Engineer: What is the target?

Analyst: A cupin domain-containing protein from Alphaproteobacteria, annotated as (S)-ureidoglycine aminohydrolase. The binder is a nanobody, numbered sequentially along its chain. Every structure here is a model, and every verdict on binding is computed from the modeled interface rather than measured.

Engineer: The target sequence is: MATPSIVSFDSVSPEREESLPAAEKLISGTPHQLTENIYEGASGKFFTGFWSSDIGKWHVNYDGEEEFCHILEGEIILTSTEGEAQEFRAGDRFVVPAGFTGTWETVVPCKKLYVISLVG

The starting nanobody is: QVQLQESGGGLVQAGGSLRLSCKASGIALSRLRTTWYRQAPGKERELVALISSQGYIRTVDSVKGRFTISRDNVQNTVYLEMNNLKPEDTAVYYCNALHIPELDRYWGQGTQVTVSS

What is the site like?

Analyst: It is mostly strands and loops, with aromatic target residues such as F47, W51 and Y114 and acidic ones such as E17, E40 and E65.

Engineer: What does I100L do in the nanobody's CDR3?

Analyst: The starting design has no reliable pose, so I100 has no contacts to report. The mutant is predicted to bind worse and also lacks a settled pose, leaving the reason open. I100 stays.

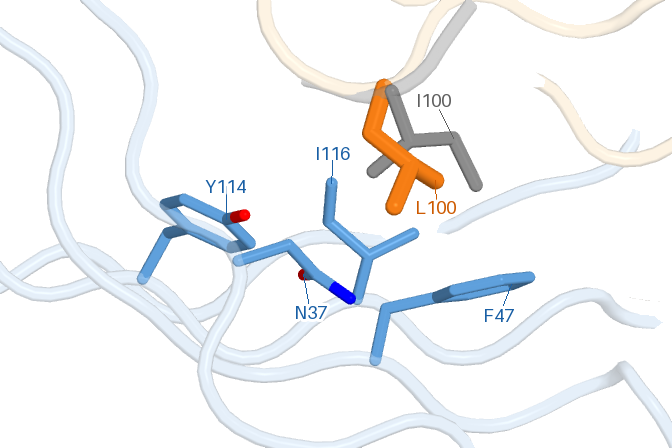
I100L near target N37, F47, Y114 and I116, with the old side chain gray, the new one orange and target residues blue. Each close-up shows one of several predicted models, with close polar atoms joined by dashes; the text follows the consensus of the predictions, so the two can differ.

Engineer: And R33L, in CDR1?

Analyst: R33 likewise has no dependable contacts. Computed binding goes up, and a pose emerges with L33 against target F47. Leucine probably suits that aromatic surface better than a long, charged arginine. This becomes the best design so far.

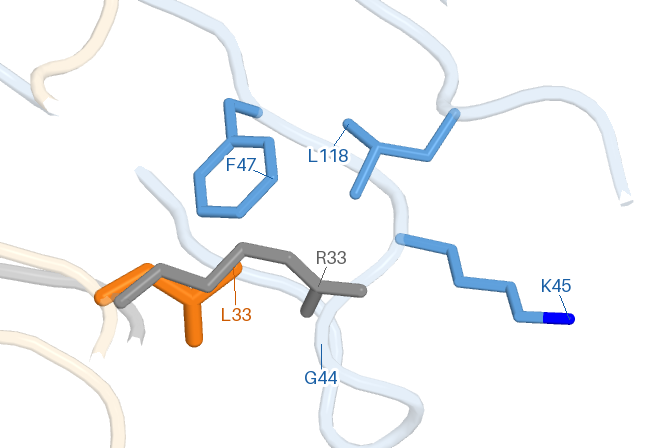
R33L beside target G44, K45, F47 and L118.

Engineer: CDR3's L98 rests against target L118. What about L98F?

Analyst: It underperforms in silico by a wide margin, and the pose becomes uncertain. A rigid ring may fit poorly here, so L98 stays.

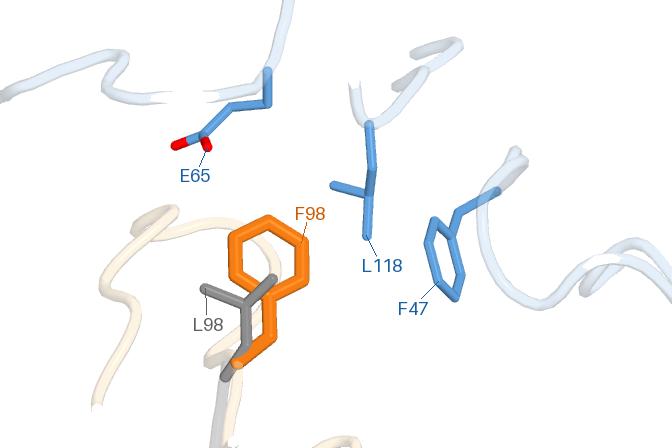
L98F with target F47, E65 and L118.

Engineer: What about Y56G in CDR2 together with L98W?

Analyst: Y56 lies against target E40, and L98 against target L118. The pair is expected to hurt, and no clear pose remains. Another ring at 98 may be responsible, but so may removing the side chain at 56. Neither is kept.

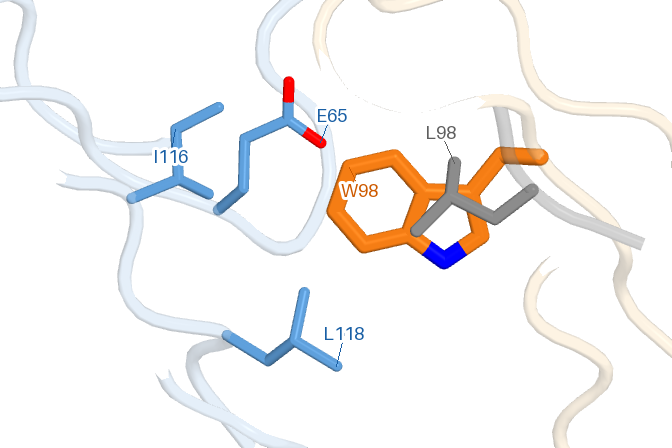
L98W with target E65, I116 and L118.

Engineer: How do H99K and I100T fare together in CDR3?

Analyst: H99 hydrogen-bonds to target E17, while I100 sits on target F47 and I116. Computed binding goes down, without a trustworthy pose. Lysine may not reproduce the histidine's bond, and threonine offers less hydrophobic surface, but the effects cannot be separated. Both are dropped.

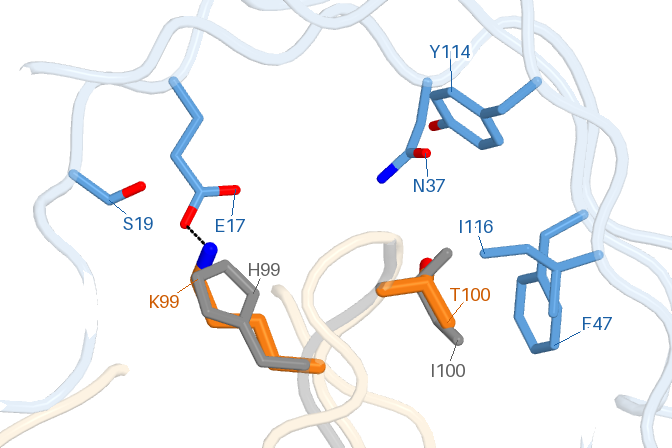
H99K and I100T among target E17, S19, N37, F47, Y114 and I116.

Engineer: CDR2's S53 hydrogen-bonds to target E40. What happens with S53P?

Analyst: The design is predicted to bind better, and P53 is carried forward. It only grazes target E40 and F47, so the contacts don't explain the gain. A change in the loop's preferred shape is one possibility.

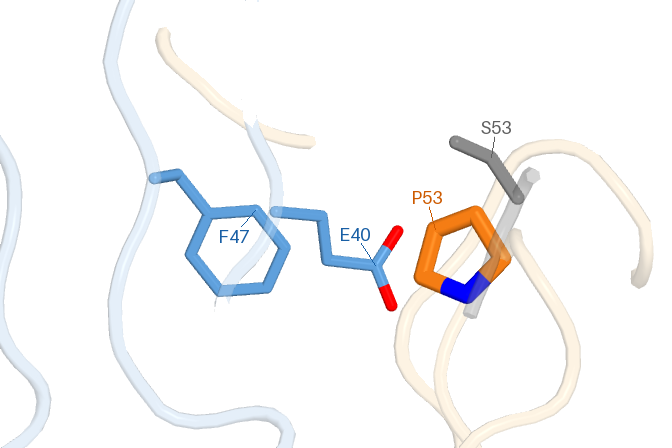
S53P next to target E40 and F47.

Engineer: And L103K, where the CDR3 leucine nestles against target Y62 and E65?

Analyst: Computed binding falls sharply, so L103 stays. The lysine keeps those contacts and forms a salt bridge with target E67, but approaches the positive target K112. Nanobody L98 loses a contact with target E65, and nanobody R105 shifts its backbone partner from target N61 to D63. Repulsion and the cost of burying a charge may outweigh the salt bridge.

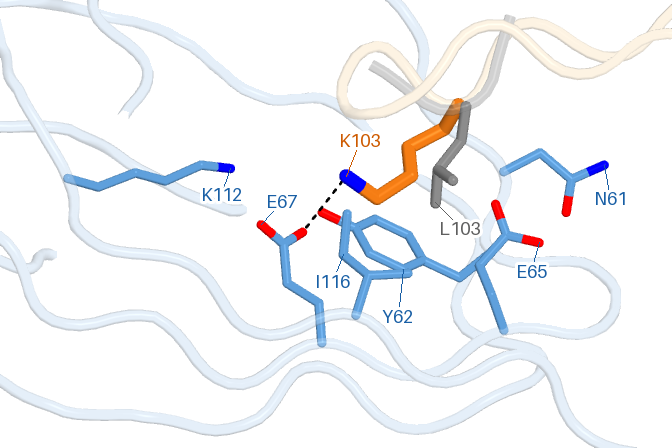
L103K among target N61, Y62, E65, E67, K112 and I116.

Engineer: CDR3's P101 sits against target T35, W51 and Y114. What does P101F do?

Analyst: It is predicted to bind far worse. The ring touches target T35, N37, Y114 and I116 but misses W51. Nanobody E102 loses its hydrogen bond to target T35, and nanobody L98 and R105 change contacts too. The compact proline probably fits this spot and shapes the loop, and it stays.

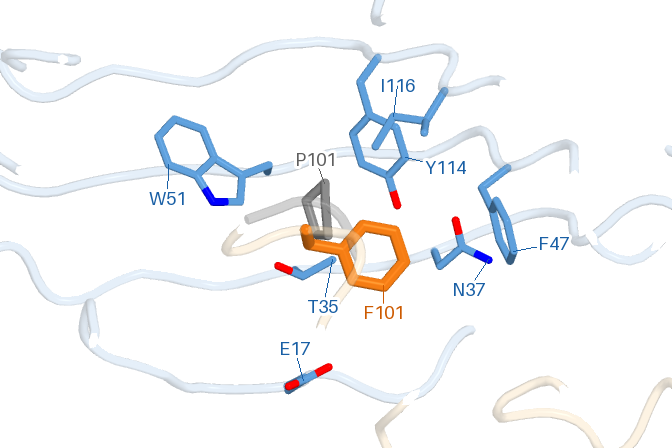
P101F among target E17, T35, N37, F47, W51, Y114 and I116.

Engineer: What about P53K, Q54H and L103K combined?

Analyst: P53 brushes target E40 and F47, Q54 touches E40 and bonds to it through its backbone, and L103 meets target Y62 and E65. The combination underperforms badly in silico, has no reliable pose and is dropped. L103K alone is already expected to hurt greatly, so this says little about the other two.

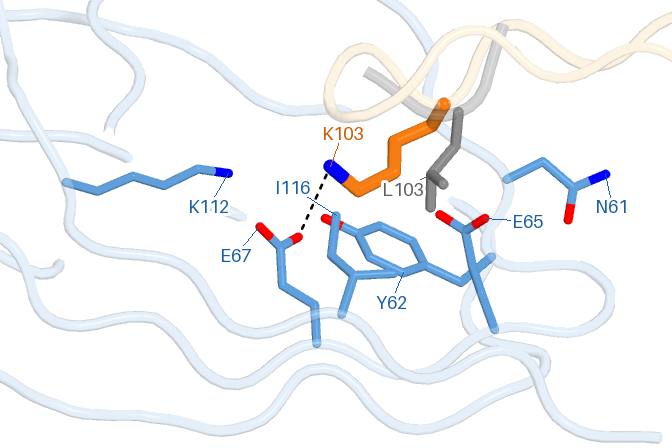
L103K with target N61, Y62, E65, E67, K112 and I116.

Engineer: Y56 now lies along target E40, G41 and A42. How does Y56I fare?

Analyst: It outperforms in silico and becomes the best design so far. I56 touches only target A42, but nanobody L50 gains contact with target G44, Q54 bonds to the backbone of target N37, and R58 reaches target S43. A smaller hydrophobic side chain may let CDR2 settle closer.

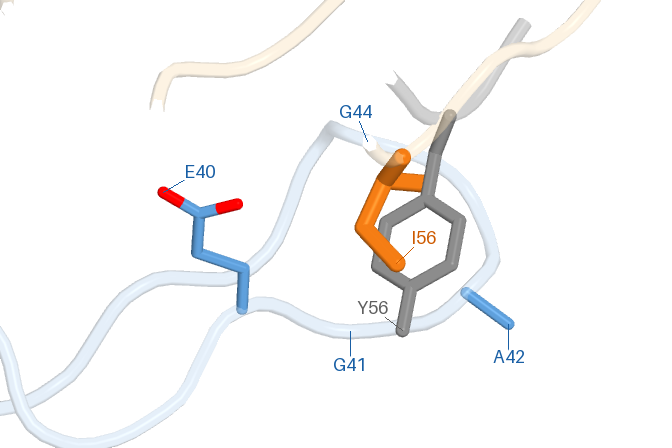
Y56I beside target E40, G41, A42 and G44.

Engineer: What do S30R, S52T and E102L do together?

Analyst: In CDR1, S30 has no steady contact. CDR2's S52 hydrogen-bonds to target E40. CDR3's E102 bonds to target S19, T35 and W51 and lies against Q33 and W51. Computed binding goes up, and all three are kept.

R30 forms a salt bridge with target E15. T52 keeps the bond and adds packing against target E40, G44 and F47. L102 gives up the hydrogen bonds but still covers target Q33 and W51, possibly avoiding a buried charge. No single mutation can take the credit.

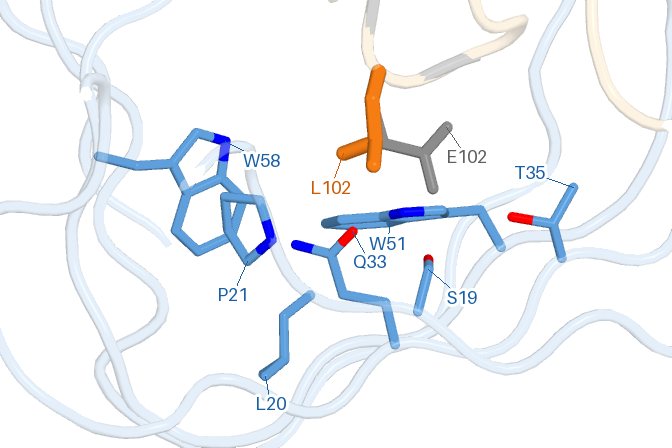
E102L among target S19, L20, P21, Q33, T35, W51 and W58.

Engineer: And Q54G by itself?

Analyst: CDR2's Q54 bonds to the backbone of target N37, leans on target E40, and bonds to E40 through its own backbone. Computed binding is essentially unchanged. Glycine retains just the backbone bond to E40, suggesting the side chain adds little. Q54 stays in the best design so far.

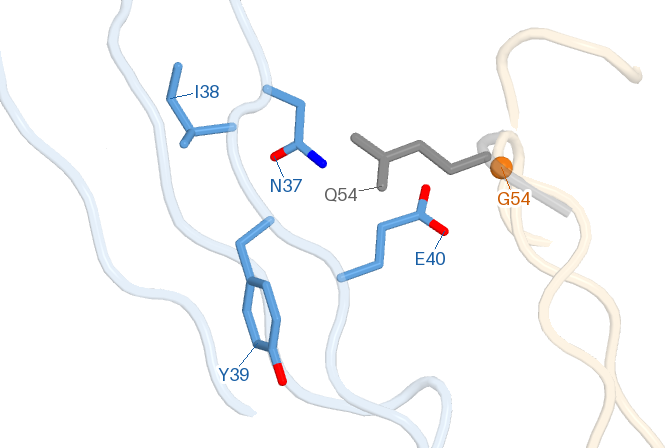
Q54G near target N37, I38, Y39 and E40.

Engineer: How about P53A, Q54G and R105K?

Analyst: P53 skims target E40, and Q54 has the contacts just described. CDR3's R105 bonds to the backbone of target N61 and forms a salt bridge with target E65. The design is predicted to bind about equally well and is not adopted.

A53 still skims E40, G54 keeps the backbone bond, and K105 preserves both arginine interactions while touching target D63. Nanobody L33 and L98 lose contact with target F47 and E65, respectively. The substitutions seem tolerated, though their effects could cancel.

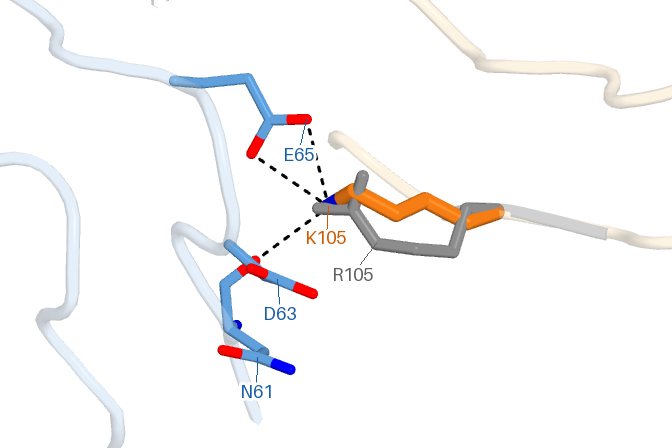
R105K with target N61, D63 and E65.

Engineer: L98 currently touches target E65. What does L98R do?

Analyst: Computed binding holds roughly level, so L98 stays. Arginine forms a salt bridge with target E65, bonds to the backbone of D63 and touches L118. Nanobody L33, Q54 and L102 lose contacts, perhaps offsetting those gains. A long, flexible side chain seems easier to accommodate here than a ring.

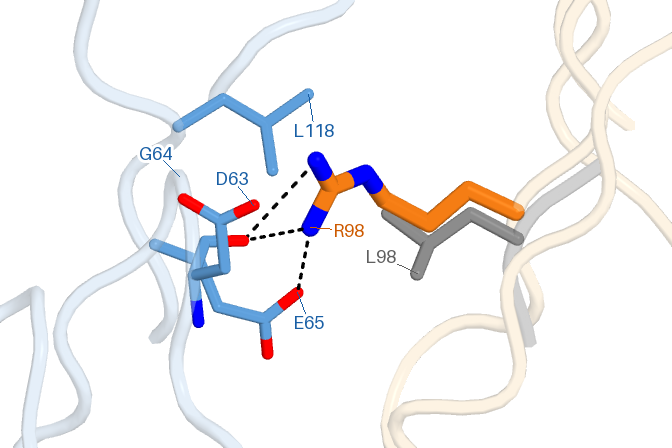
L98R with target D63, G64, E65 and L118.

Engineer: What about Q54G with R58N, both in CDR2?

Analyst: Q54 contacts target N37 and E40, while R58 touches target S43 and sits near the positive target K45. The pair is expected to help, and both are kept. G54 retains its backbone bond, N58 bonds to the backbone of target S43, and nanobody L50 gains contact with K45. Since Q54G alone is neutral, R58N probably drives the gain by replacing charge repulsion with a hydrogen bond.

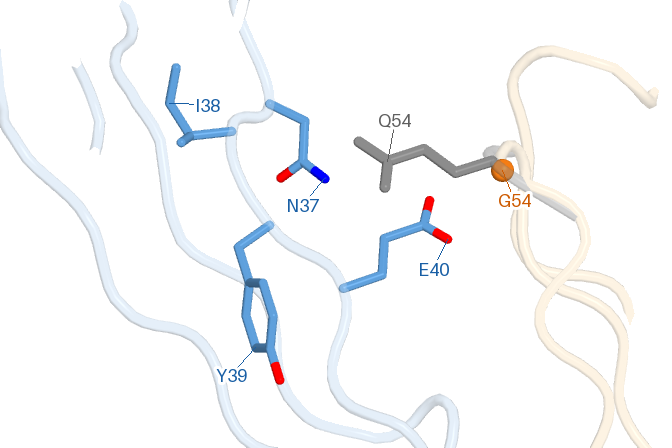
Q54G beside target N37, I38, Y39 and E40.

Engineer: CDR2's T52 bonds to target E40 and fits against E40, G44 and F47. What does T52Y do?

Analyst: Computed binding drops steeply, so T52 stays. Tyrosine lies against target G44, K45 and L118 and lacks the E40 bond. Nanobody L50, I56 and N58 lose interactions with target K45, A42 and S43, respectively, suggesting that the ring pushes CDR2 out of place.

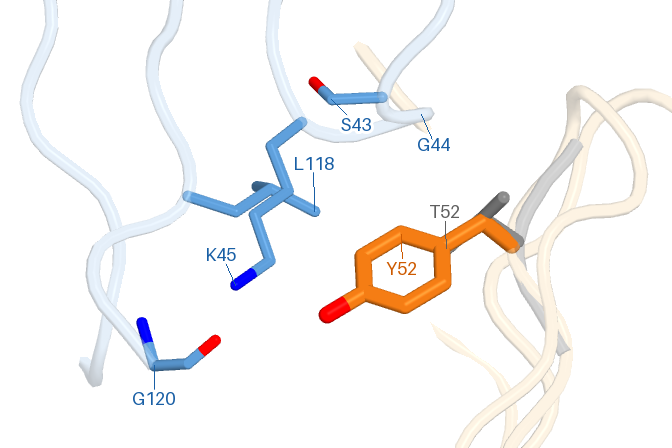
T52Y near target S43, G44, K45, L118 and G120, with the old binder laid onto the new pose.

Engineer: Which design is best overall?

Analyst: The one carrying S30R, R33L, S52T, S53P, Q54G, Y56I, R58N and E102L. It has a confident modeled interface and is predicted to bind far better than the start.

Its sequence is: QVQLQESGGGLVQAGGSLRLSCKASGIALRRLLTTWYRQAPGKERELVALITPGGIINTVDSVKGRFTISRDNVQNTVYLEMNNLKPEDTAVYYCNALHIPLLDRYWGQGTQVTVSS

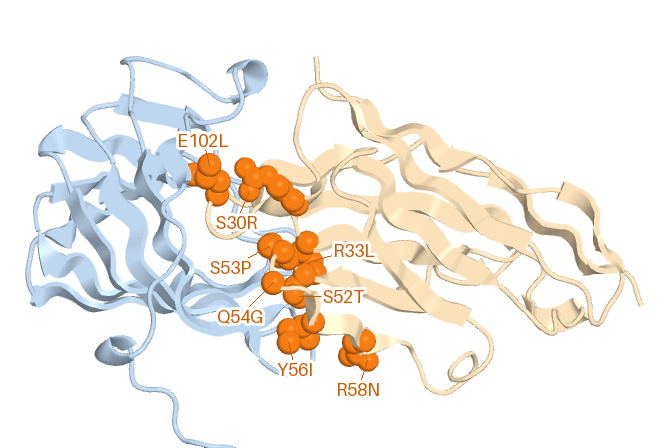
The final complex, with the target pale blue, the nanobody pale orange and side chains differing from the start as orange spheres.

Engineer: What does this target want from a binder?

Analyst: The predictions favor a hydrophobic center, with nanobody L33 and I100 on target F47, P101 and L102 on target W51, and L103 on target Y62. In CDR2 they favor compact residues: a small hydroxyl-bearing side chain at 52 for target E40, isoleucine at 56 for target A42, and neutral asparagine at 58 for target S43. Position 54 seems to need only its backbone.

Polar pairs complete the modeled interface: nanobody R30 and R31 with target E15, nanobody H99 with target E17, nanobody D104 with target K25, and a positive residue at 105 with target E65. The predictions disfavor aromatic rings at nanobody positions 52, 98 and 101, and positive charges at 33, 58 and 103, even where a new salt bridge is available.